Q: The target is an OmpH family outer membrane protein from Planococcaceae.

Target sequence: MLKKYSITALFSLLLIFAAYTGGGFAETTEPAMSPETATALAEVYKVNNEIYAEIAKVQVKAENMYADYLAEAAKTTDAQKKAEAWNKYDVKVEAEIADLSSKTQAMTLKGMEKATAAGLTVEMEWIQVQFADRVRMIDPIKVMDW

Starting minibinder: SERPLTYEERLAQSHRLRRALDRELFRASAASGSNRPLSADEMEVVIERVEAKHPEARVDEGFQLFVDALLALLR

In silico complex, binder last:
Amino acid sequence: MLKKYSITALFSLLLIFAAYTGGGFAETTEPAMSPETATALAEVYKVNNEIYAEIAKVQVKAENMYADYLAEAAKTTDAQKKAEAWNKYDVKVEAEIADLSSKTQAMTLKGMEKATAAGLTVEMEWIQVQFADRVRMIDPIKVMDW
Amino acid sequence: SERPLTYEERLAQSHRLRRALDRELFRASAASGSNRPLSADEMEVVIERVEAKHPEARVDEGFQLFVDALLALLR
Repeated sequence: MLKKYSITALFSLLLIFAAYTGGGFAETTEPAMSPETATALAEVYKVNNEIYAEIAKVQVKAENMYADYLAEAAKTTDAQKKAEAWNKYDVKVEAEIADLSSKTQAMTLKGMEKATAAGLTVEMEWIQVQFADRVRMIDPIKVMDW
Repeated sequence: SERPLTYEERLAQSHRLRRALDRELFRASAASGSNRPLSADEMEVVIERVEAKHPEARVDEGFQLFVDALLALLR
């Protein structure tokens, strides 16, 4: 009983939505989201889904590199060897974060170009991301308007 | 539910729902530990979490059309 009419509602929604753009409050009524806008927004969120996966991958890498540094530093009391272990970690983790930042910015710019062509108003959103012992800014796509 | 939203209220609701989805998506990606994007099934779970926290999403026609398009893209 509860599930039988949901399929009918879905088909009715599709037909109503296609015809709805000019309904009630015509002059001042903002239309329901068009199918084209919905698809464009979905493409943005597909890109963000990909960006967030890249972030998670590098976060795991950074945690592993930091753990390796701690283990290496713990093997010695020589301040110079501790500093060398830190520098090796610092250089490697910054390189990984820089590569991530470059890759995700390219993904964001490409996704923004497509979104803008579809009529969305988008920009880069700066989010703070923890990478082991440090925080850096990564820019997924922010939808401002449609 | 009985009074239609103004334009400004609809815009604000749309922003809130998109922001909520962004937060839940980021959390789900971090929690998965995988090195690939969320599948359609995993995204559906994310969307359900948004709808549980923001019940107005369930009746927001634009949001429902958008998430249906997103799930279709991921399949």

Structures, and every verdict on whether a mutation helps binding, are computed rather than measured. How does the binder fare with Y7I/L25Y/S29Y?

A: Predicted affinity is far lower than for the start. In helix 1, Ile7 loses the contact Tyr7 has with target Glu30. Tyr25 adds a hydrogen bond to target Asn49, while Tyr29 meets target Ala53 and Ala56 instead of Tyr52. The binder shifts, perhaps to accommodate the new rings, and loses packing on target Ile55 and Ala38. The start remains the running best.

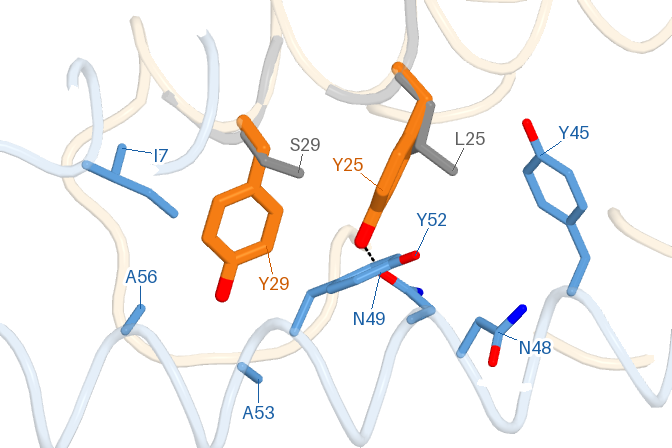
L25Y and S29Y near target Asn49, Tyr52 and Ala56, with the old binder laid onto the new pose; old side chains are gray, new ones orange and target residues blue. Dashes in these pictures mark polar contacts in a single prediction; only those that persist from model to model count as bonds in the text.

Q: What about H15Y/L70I/L73H?

A: It is far inferior by the score. In the start, binder His15 hydrogen-bonds to the backbone of target Met144, and both leucines, in helix 4, lie against the target helix around Ala42. The variant cannot be placed reliably, so there are no new contacts to say which mutation is responsible.

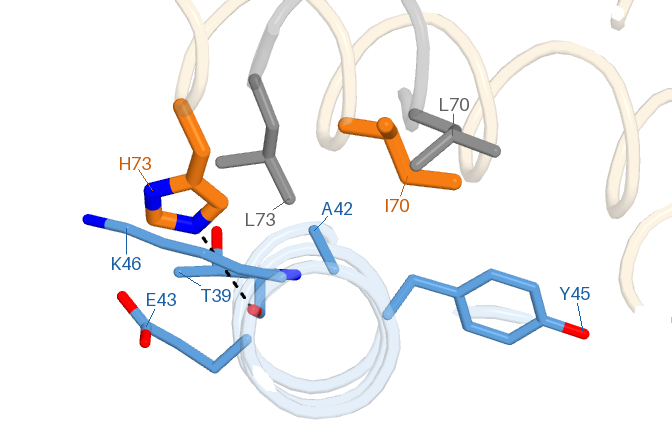
L73H and L70I beside target Ala42, Glu43, Tyr45 and Lys46.

Q: And N35Y/F66M/L70F?

A: Predicted affinity is lower. Tyr35, in the binder's loop, adds contact with target Val60, and Phe70 with target Lys46. Met66, however, keeps only target Leu41 and Tyr45, whereas Phe66 also covers Met33 and Ala42. The pose moves, and the thinner hydrophobic packing may outweigh the gains.

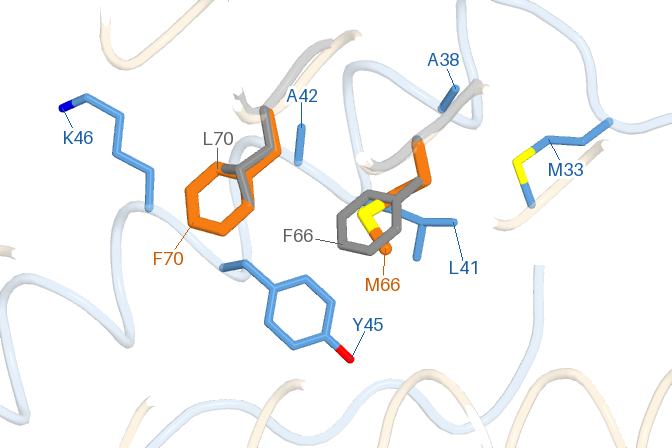
F66M and L70F near target Met33, Leu41, Ala42 and Tyr45, with the old binder laid onto the new pose.

Q: What does S29N do alone?

A: It gives much higher predicted affinity. Binder Ser29 only rests against target Tyr52; Asn29 keeps that contact, adds Ala53 and hydrogen-bonds to Asn49. The amide probably spans a gap that serine is too short to cross. Elsewhere, binder Asp22 gains a hydrogen bond to target Asn48, and binder Phe26 and Leu38 gain packing on target Ile127 and Asn49, respectively. This becomes the running best, so S29N is carried forward.

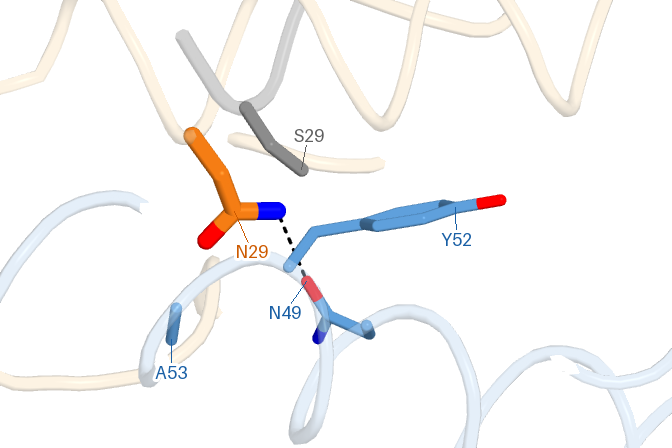
S29N with target Asn49, Tyr52 and Ala53.

Q: What happens when N35G is added?

A: Predicted affinity is about unchanged. Binder Asn35 only grazes target Lys57, and glycine sits just as loosely by Ala53 and Lys57, suggesting that this loop side chain contributes little. The mutation is not kept.

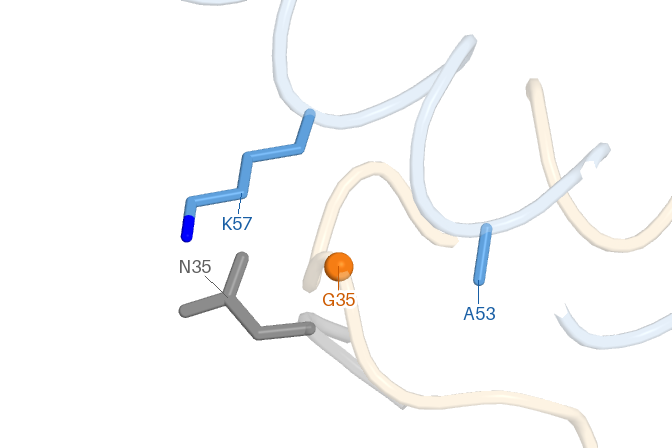
N35G near target Ala53 and Lys57.

Q: How does G62W/F66Y/L73H compare?

A: By the score it is far inferior, and no dependable pose emerges. Binder Gly62 hardly reaches target Met33, but Phe66 and Leu73 both press on the target helix at Ala42. Polar groups may suit that packing poorly, though the bulk of Trp62 could also matter.

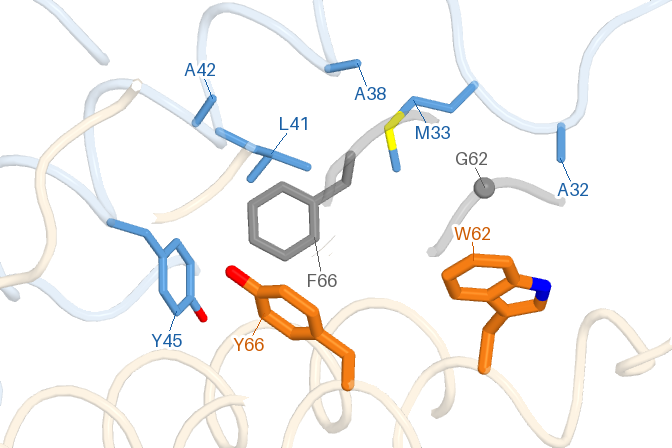
F66Y and G62W laid onto the earlier pose, near target Met33, Leu41 and Tyr45.

Q: And Y7L/L65V/L70M?

A: That variant is inferior by the score. Binder position 7 trades target Tyr5 for Glu30, and Met70 keeps leucine's partners, target Ala42 and Tyr45. The shorter Val65 only brushes target Met33 and Ala38, where Leu65 packs. The binder also shifts, separating its Met43 from target Asn49 and its Leu74 from target Lys46, so several small losses may add up.

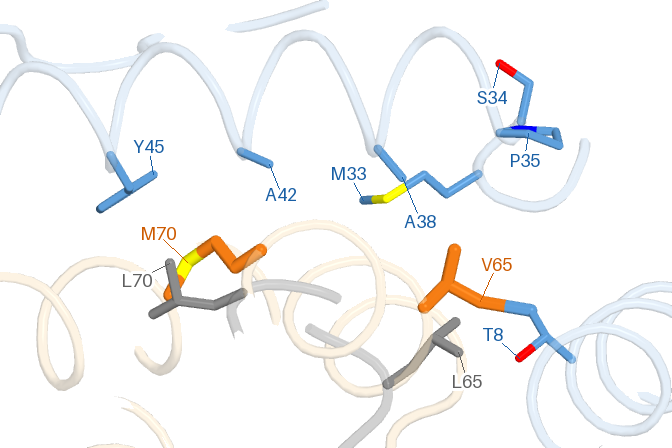
L70M and L65V with target Met33, Ala38, Ala42 and Tyr45.

Q: What comes of A12M/D22V/F66W?

A: Predicted affinity is far lower, with no trustworthy placement. Binder Ala12 has no stable target contact to lose. Valine, though, cannot make Asp22's hydrogen bonds to target Asn48 and Tyr52, and tryptophan may fit the Phe66 site poorly.

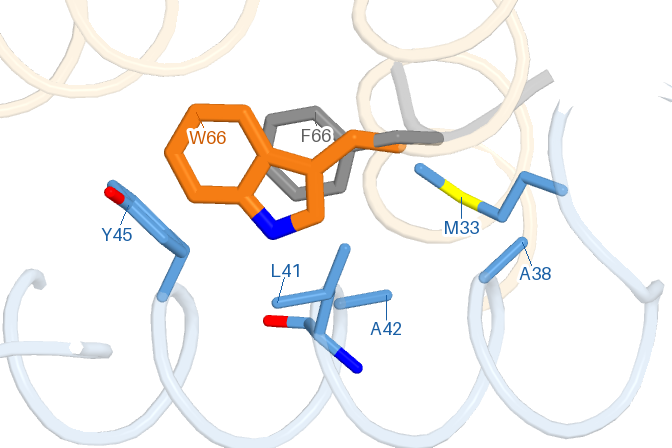
F66W laid onto the earlier pose, among target Leu41, Ala42 and Tyr45.

Q: What about L11V/L65R/F66E?

A: It is far inferior by the score, and its pose is uncertain. Binder Leu11 makes no lasting contact, but Leu65 and Phe66 together cover target Met33, Ala38, Leu41, Ala42 and Tyr45. Burying charges against that largely nonpolar surface is probably costly.

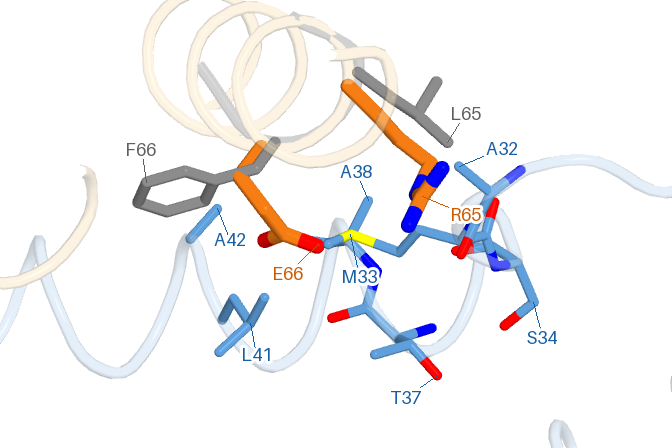
F66E and L65R laid onto the earlier pose, near target Met33, Ala38 and Leu41.

Q: How does R18L/L38Q/L70H fare?

A: Its predicted affinity is much lower. In the running best, binder Arg18 and Leu70 both contact target Tyr45, and Leu38 holds target Asn49. The variant docks differently: Leu18 and His70 merely skim the region around target Val135, and Gln38 finds no steady partner. No one mutation can be blamed.

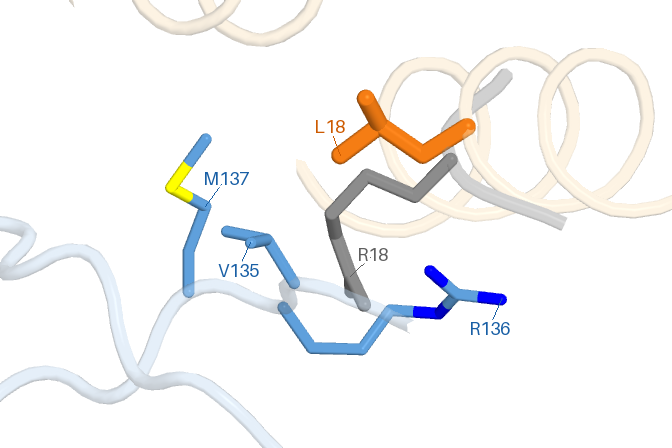
R18L near target Val135, Arg136 and Met137, with the old binder laid onto the new pose.

Q: And D22L/N35W/P37L?

A: This one is far inferior by the score and has no reliable pose. It removes binder Asp22's hydrogen bonds and replaces Pro37, whose ring sits against target Asn49, Glu50 and Ala53. Either could matter, as could a large tryptophan at the lightly engaged position 35.

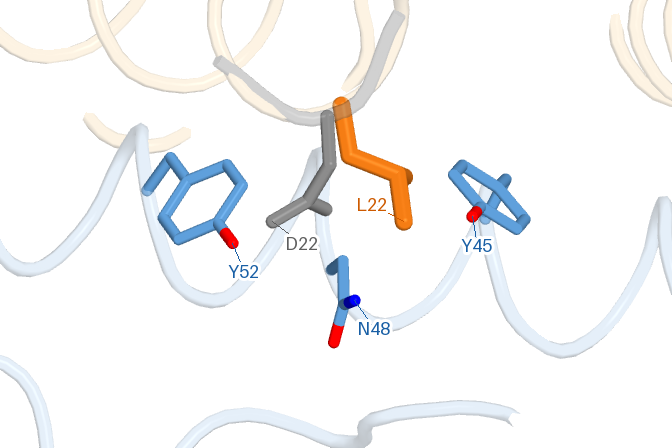
D22L laid onto the earlier pose, beside target Tyr45, Asn48 and Tyr52.

Q: What does F66E do by itself?

A: Predicted affinity is far lower. Binder Phe66 nestles against target Leu41, Ala42 and Tyr45, while Glu66 holds no consistent contact, presumably because a carboxylate prefers water to that patch. As the binder moves, its Asp22 also loses packing on target Tyr45 and both interactions with Tyr52. One mutation here is enough to disturb the contacts of another helix.

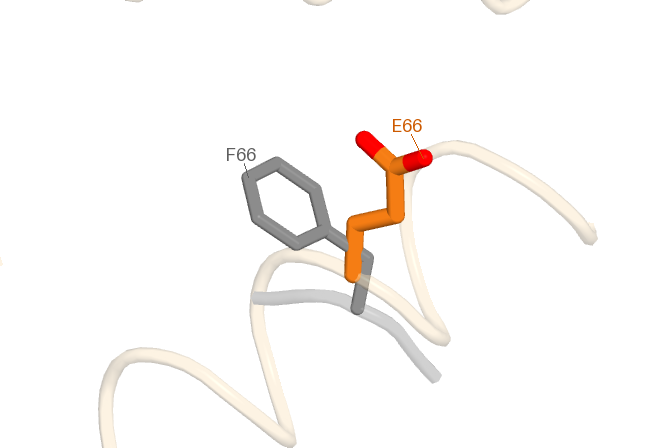
F66E with the old binder laid onto the new pose and no target residue close enough to draw.

Q: What about N29Q/M43I/L65E?

A: The result is far inferior by the score. Gln29 still touches target Tyr52 and Ala53 but loses the hydrogen bond to Asn49, perhaps because it is one carbon too long. Ile43, in helix 2, scarcely reaches that same asparagine, and Glu65 loses target Met33. The pose shifts too, and the three effects cannot be separated.

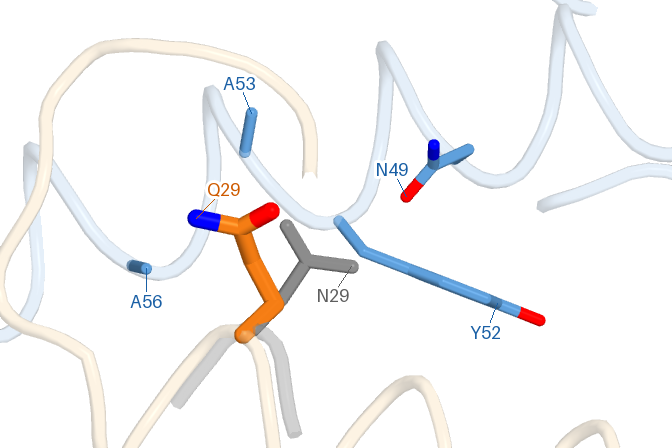
N29Q with target Asn49, Tyr52 and Ala53.

Q: And L38A?

A: Predicted affinity is much lower. Ala38 preserves the binder loop's backbone hydrogen bond to target Asn49 but lacks leucine's packing against it. The binder shifts, and its Leu74 leaves target Lys46. The larger side chain seems to brace the loop in a way the backbone bond alone cannot.

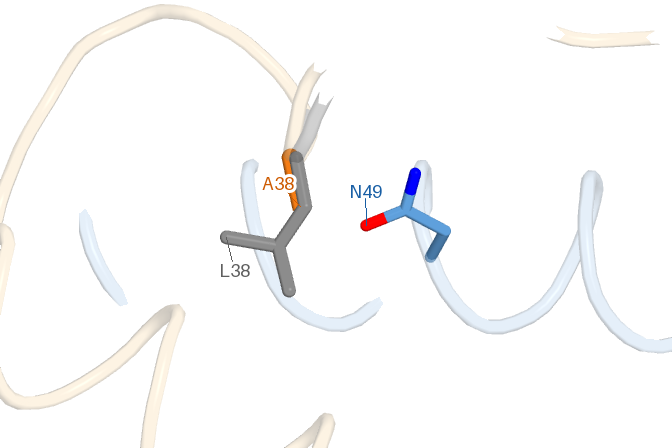
L38A beside target Asn49.

Q: How does F26M/A30W/F66W turn out?

A: It is far inferior by the score. Met26 retains target Tyr52 but gives up Phe26's contacts with Ile55, Ile127 and Val129. Trp30 meets target Gln59, and Trp66 gains target Met33 and Ala38 while losing Ala42. In the shifted pose, binder Asp22 hydrogen-bonds to target Tyr45 instead of Asn48 and Tyr52. The added bulk apparently fails to repay these disruptions.

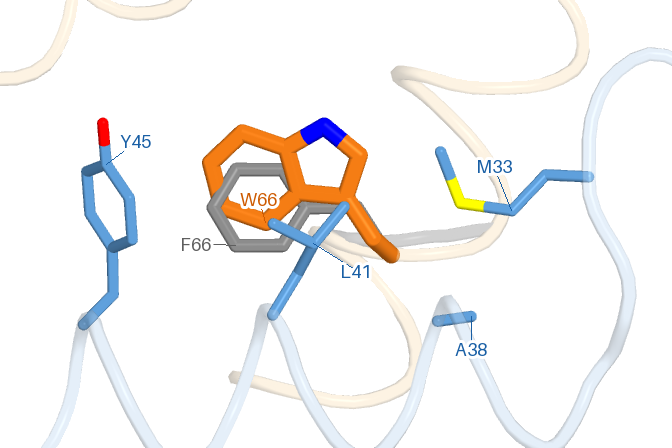
F66W near target Met33, Ala38, Leu41 and Tyr45, with the old binder laid onto the new pose.

Q: What does P37N do?

A: It leaves predicted affinity far lower. Where binder Pro37 touches target Asn49, Glu50 and Ala53, Asn37 keeps only Glu50. Neighboring Leu38 also loses its backbone hydrogen bond to target Asn49, suggesting that proline's rigidity positions the loop for that bond.

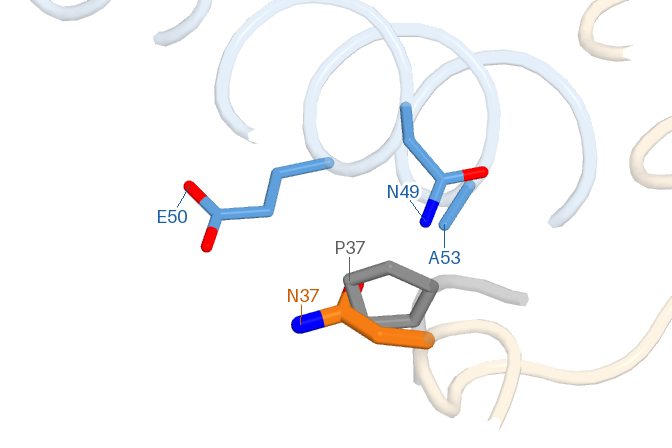
P37N with target Asn49, Glu50 and Ala53.

Q: And L11K/R18M/L25I?

A: This variant is superior by the score. Unlike the unengaged Leu11, Lys11 forms a salt bridge with target Asp145, hydrogen-bonds to the backbone of Trp146 and lies against Ala32 and Trp146. Met18 preserves arginine's contacts with target Leu41, Tyr45 and Trp146, so those appear not to need a charge. Ile25 keeps target Asn49 and Tyr52 but drops Asn48.

The pose shifts, and binder Arg10 and His15 gain hydrogen bonds to the target backbone at Glu30 and Val143, respectively. Lys11 is a plausible contributor, but no variant isolates it. All three mutations enter the running best.

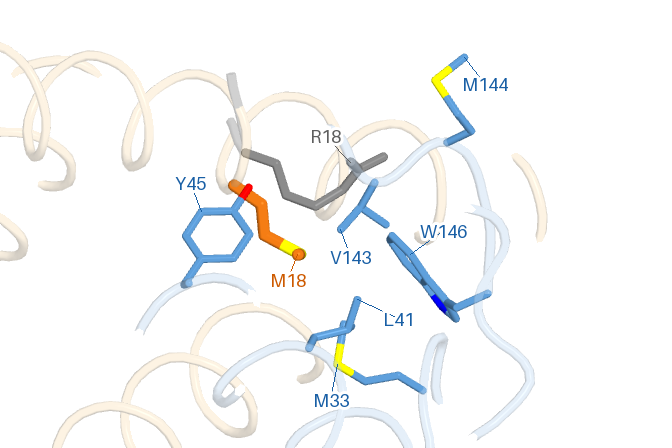
R18M among target Leu41, Tyr45, Val143 and Trp146.

Q: What happens with G62Y?

A: It is about level by the score. Where glycine has only a glancing contact, Tyr62 packs against target Met33 and Trp146 and hydrogen-bonds to the backbone of Pro31. However, binder Tyr7 loses target Ala32, and binder Met18 loses its packing on target Tyr45. Gains and losses may cancel, and Gly62 stays.

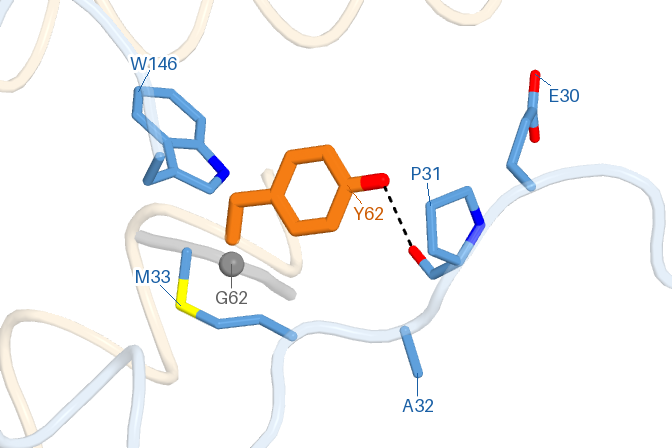
G62Y near target Pro31, Met33 and Trp146.

Q: Which design is best overall?

A: The one carrying L11K/R18M/L25I/S29N. Its predicted affinity is far higher than the start's, and its interface is modelled with confidence.

Its sequence: SERPLTYEERKAQSHRLMRALDREIFRANAASGSNRPLSADEMEVVIERVEAKHPEARVDEGFQLFVDALLALLR

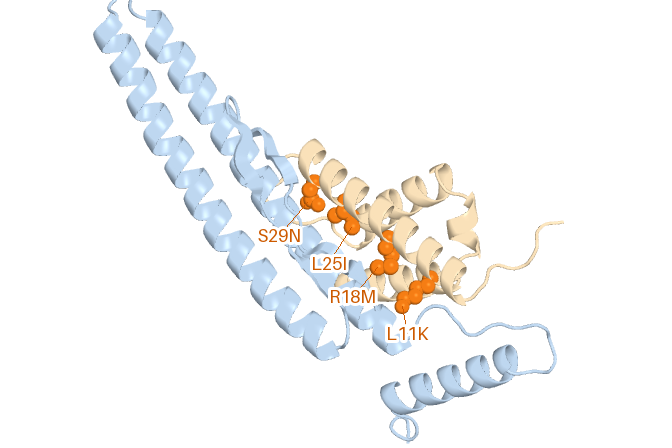
The whole final complex, with the target pale blue, the binder pale orange and side chains that differ from the start as orange spheres.

Q: What does this target want from a binder?

A: The predictions favor hydrophobic packing along the target helix at Leu41, Ala42 and Tyr45, supplied by binder Phe66 and supported by Met18, Leu70 and Leu73. Further along, they favor surrounding target Asn49 with a short amide at binder position 29, a rigid proline at 37 and a leucine at 38. Nearby, binder Asp22 provides hydrogen bonds to target Asn48 and Tyr52, and binder Phe26 spans target Tyr52, Ile55 and Ile127. A lysine at binder position 11, facing target Asp145, is favored as part of a combination.

The clearest things to avoid are glutamate at 66, trimming Leu38 to alanine and exchanging Pro37 for asparagine. Other replacements for Phe66, nonpolar residues at 22, charges at 65 and histidine at 73 also accompany lower predicted affinity, though always alongside other mutations. Glycine at 35 and tyrosine at 62 make little difference, and the latter shows that a new contact need not improve the interface as a whole.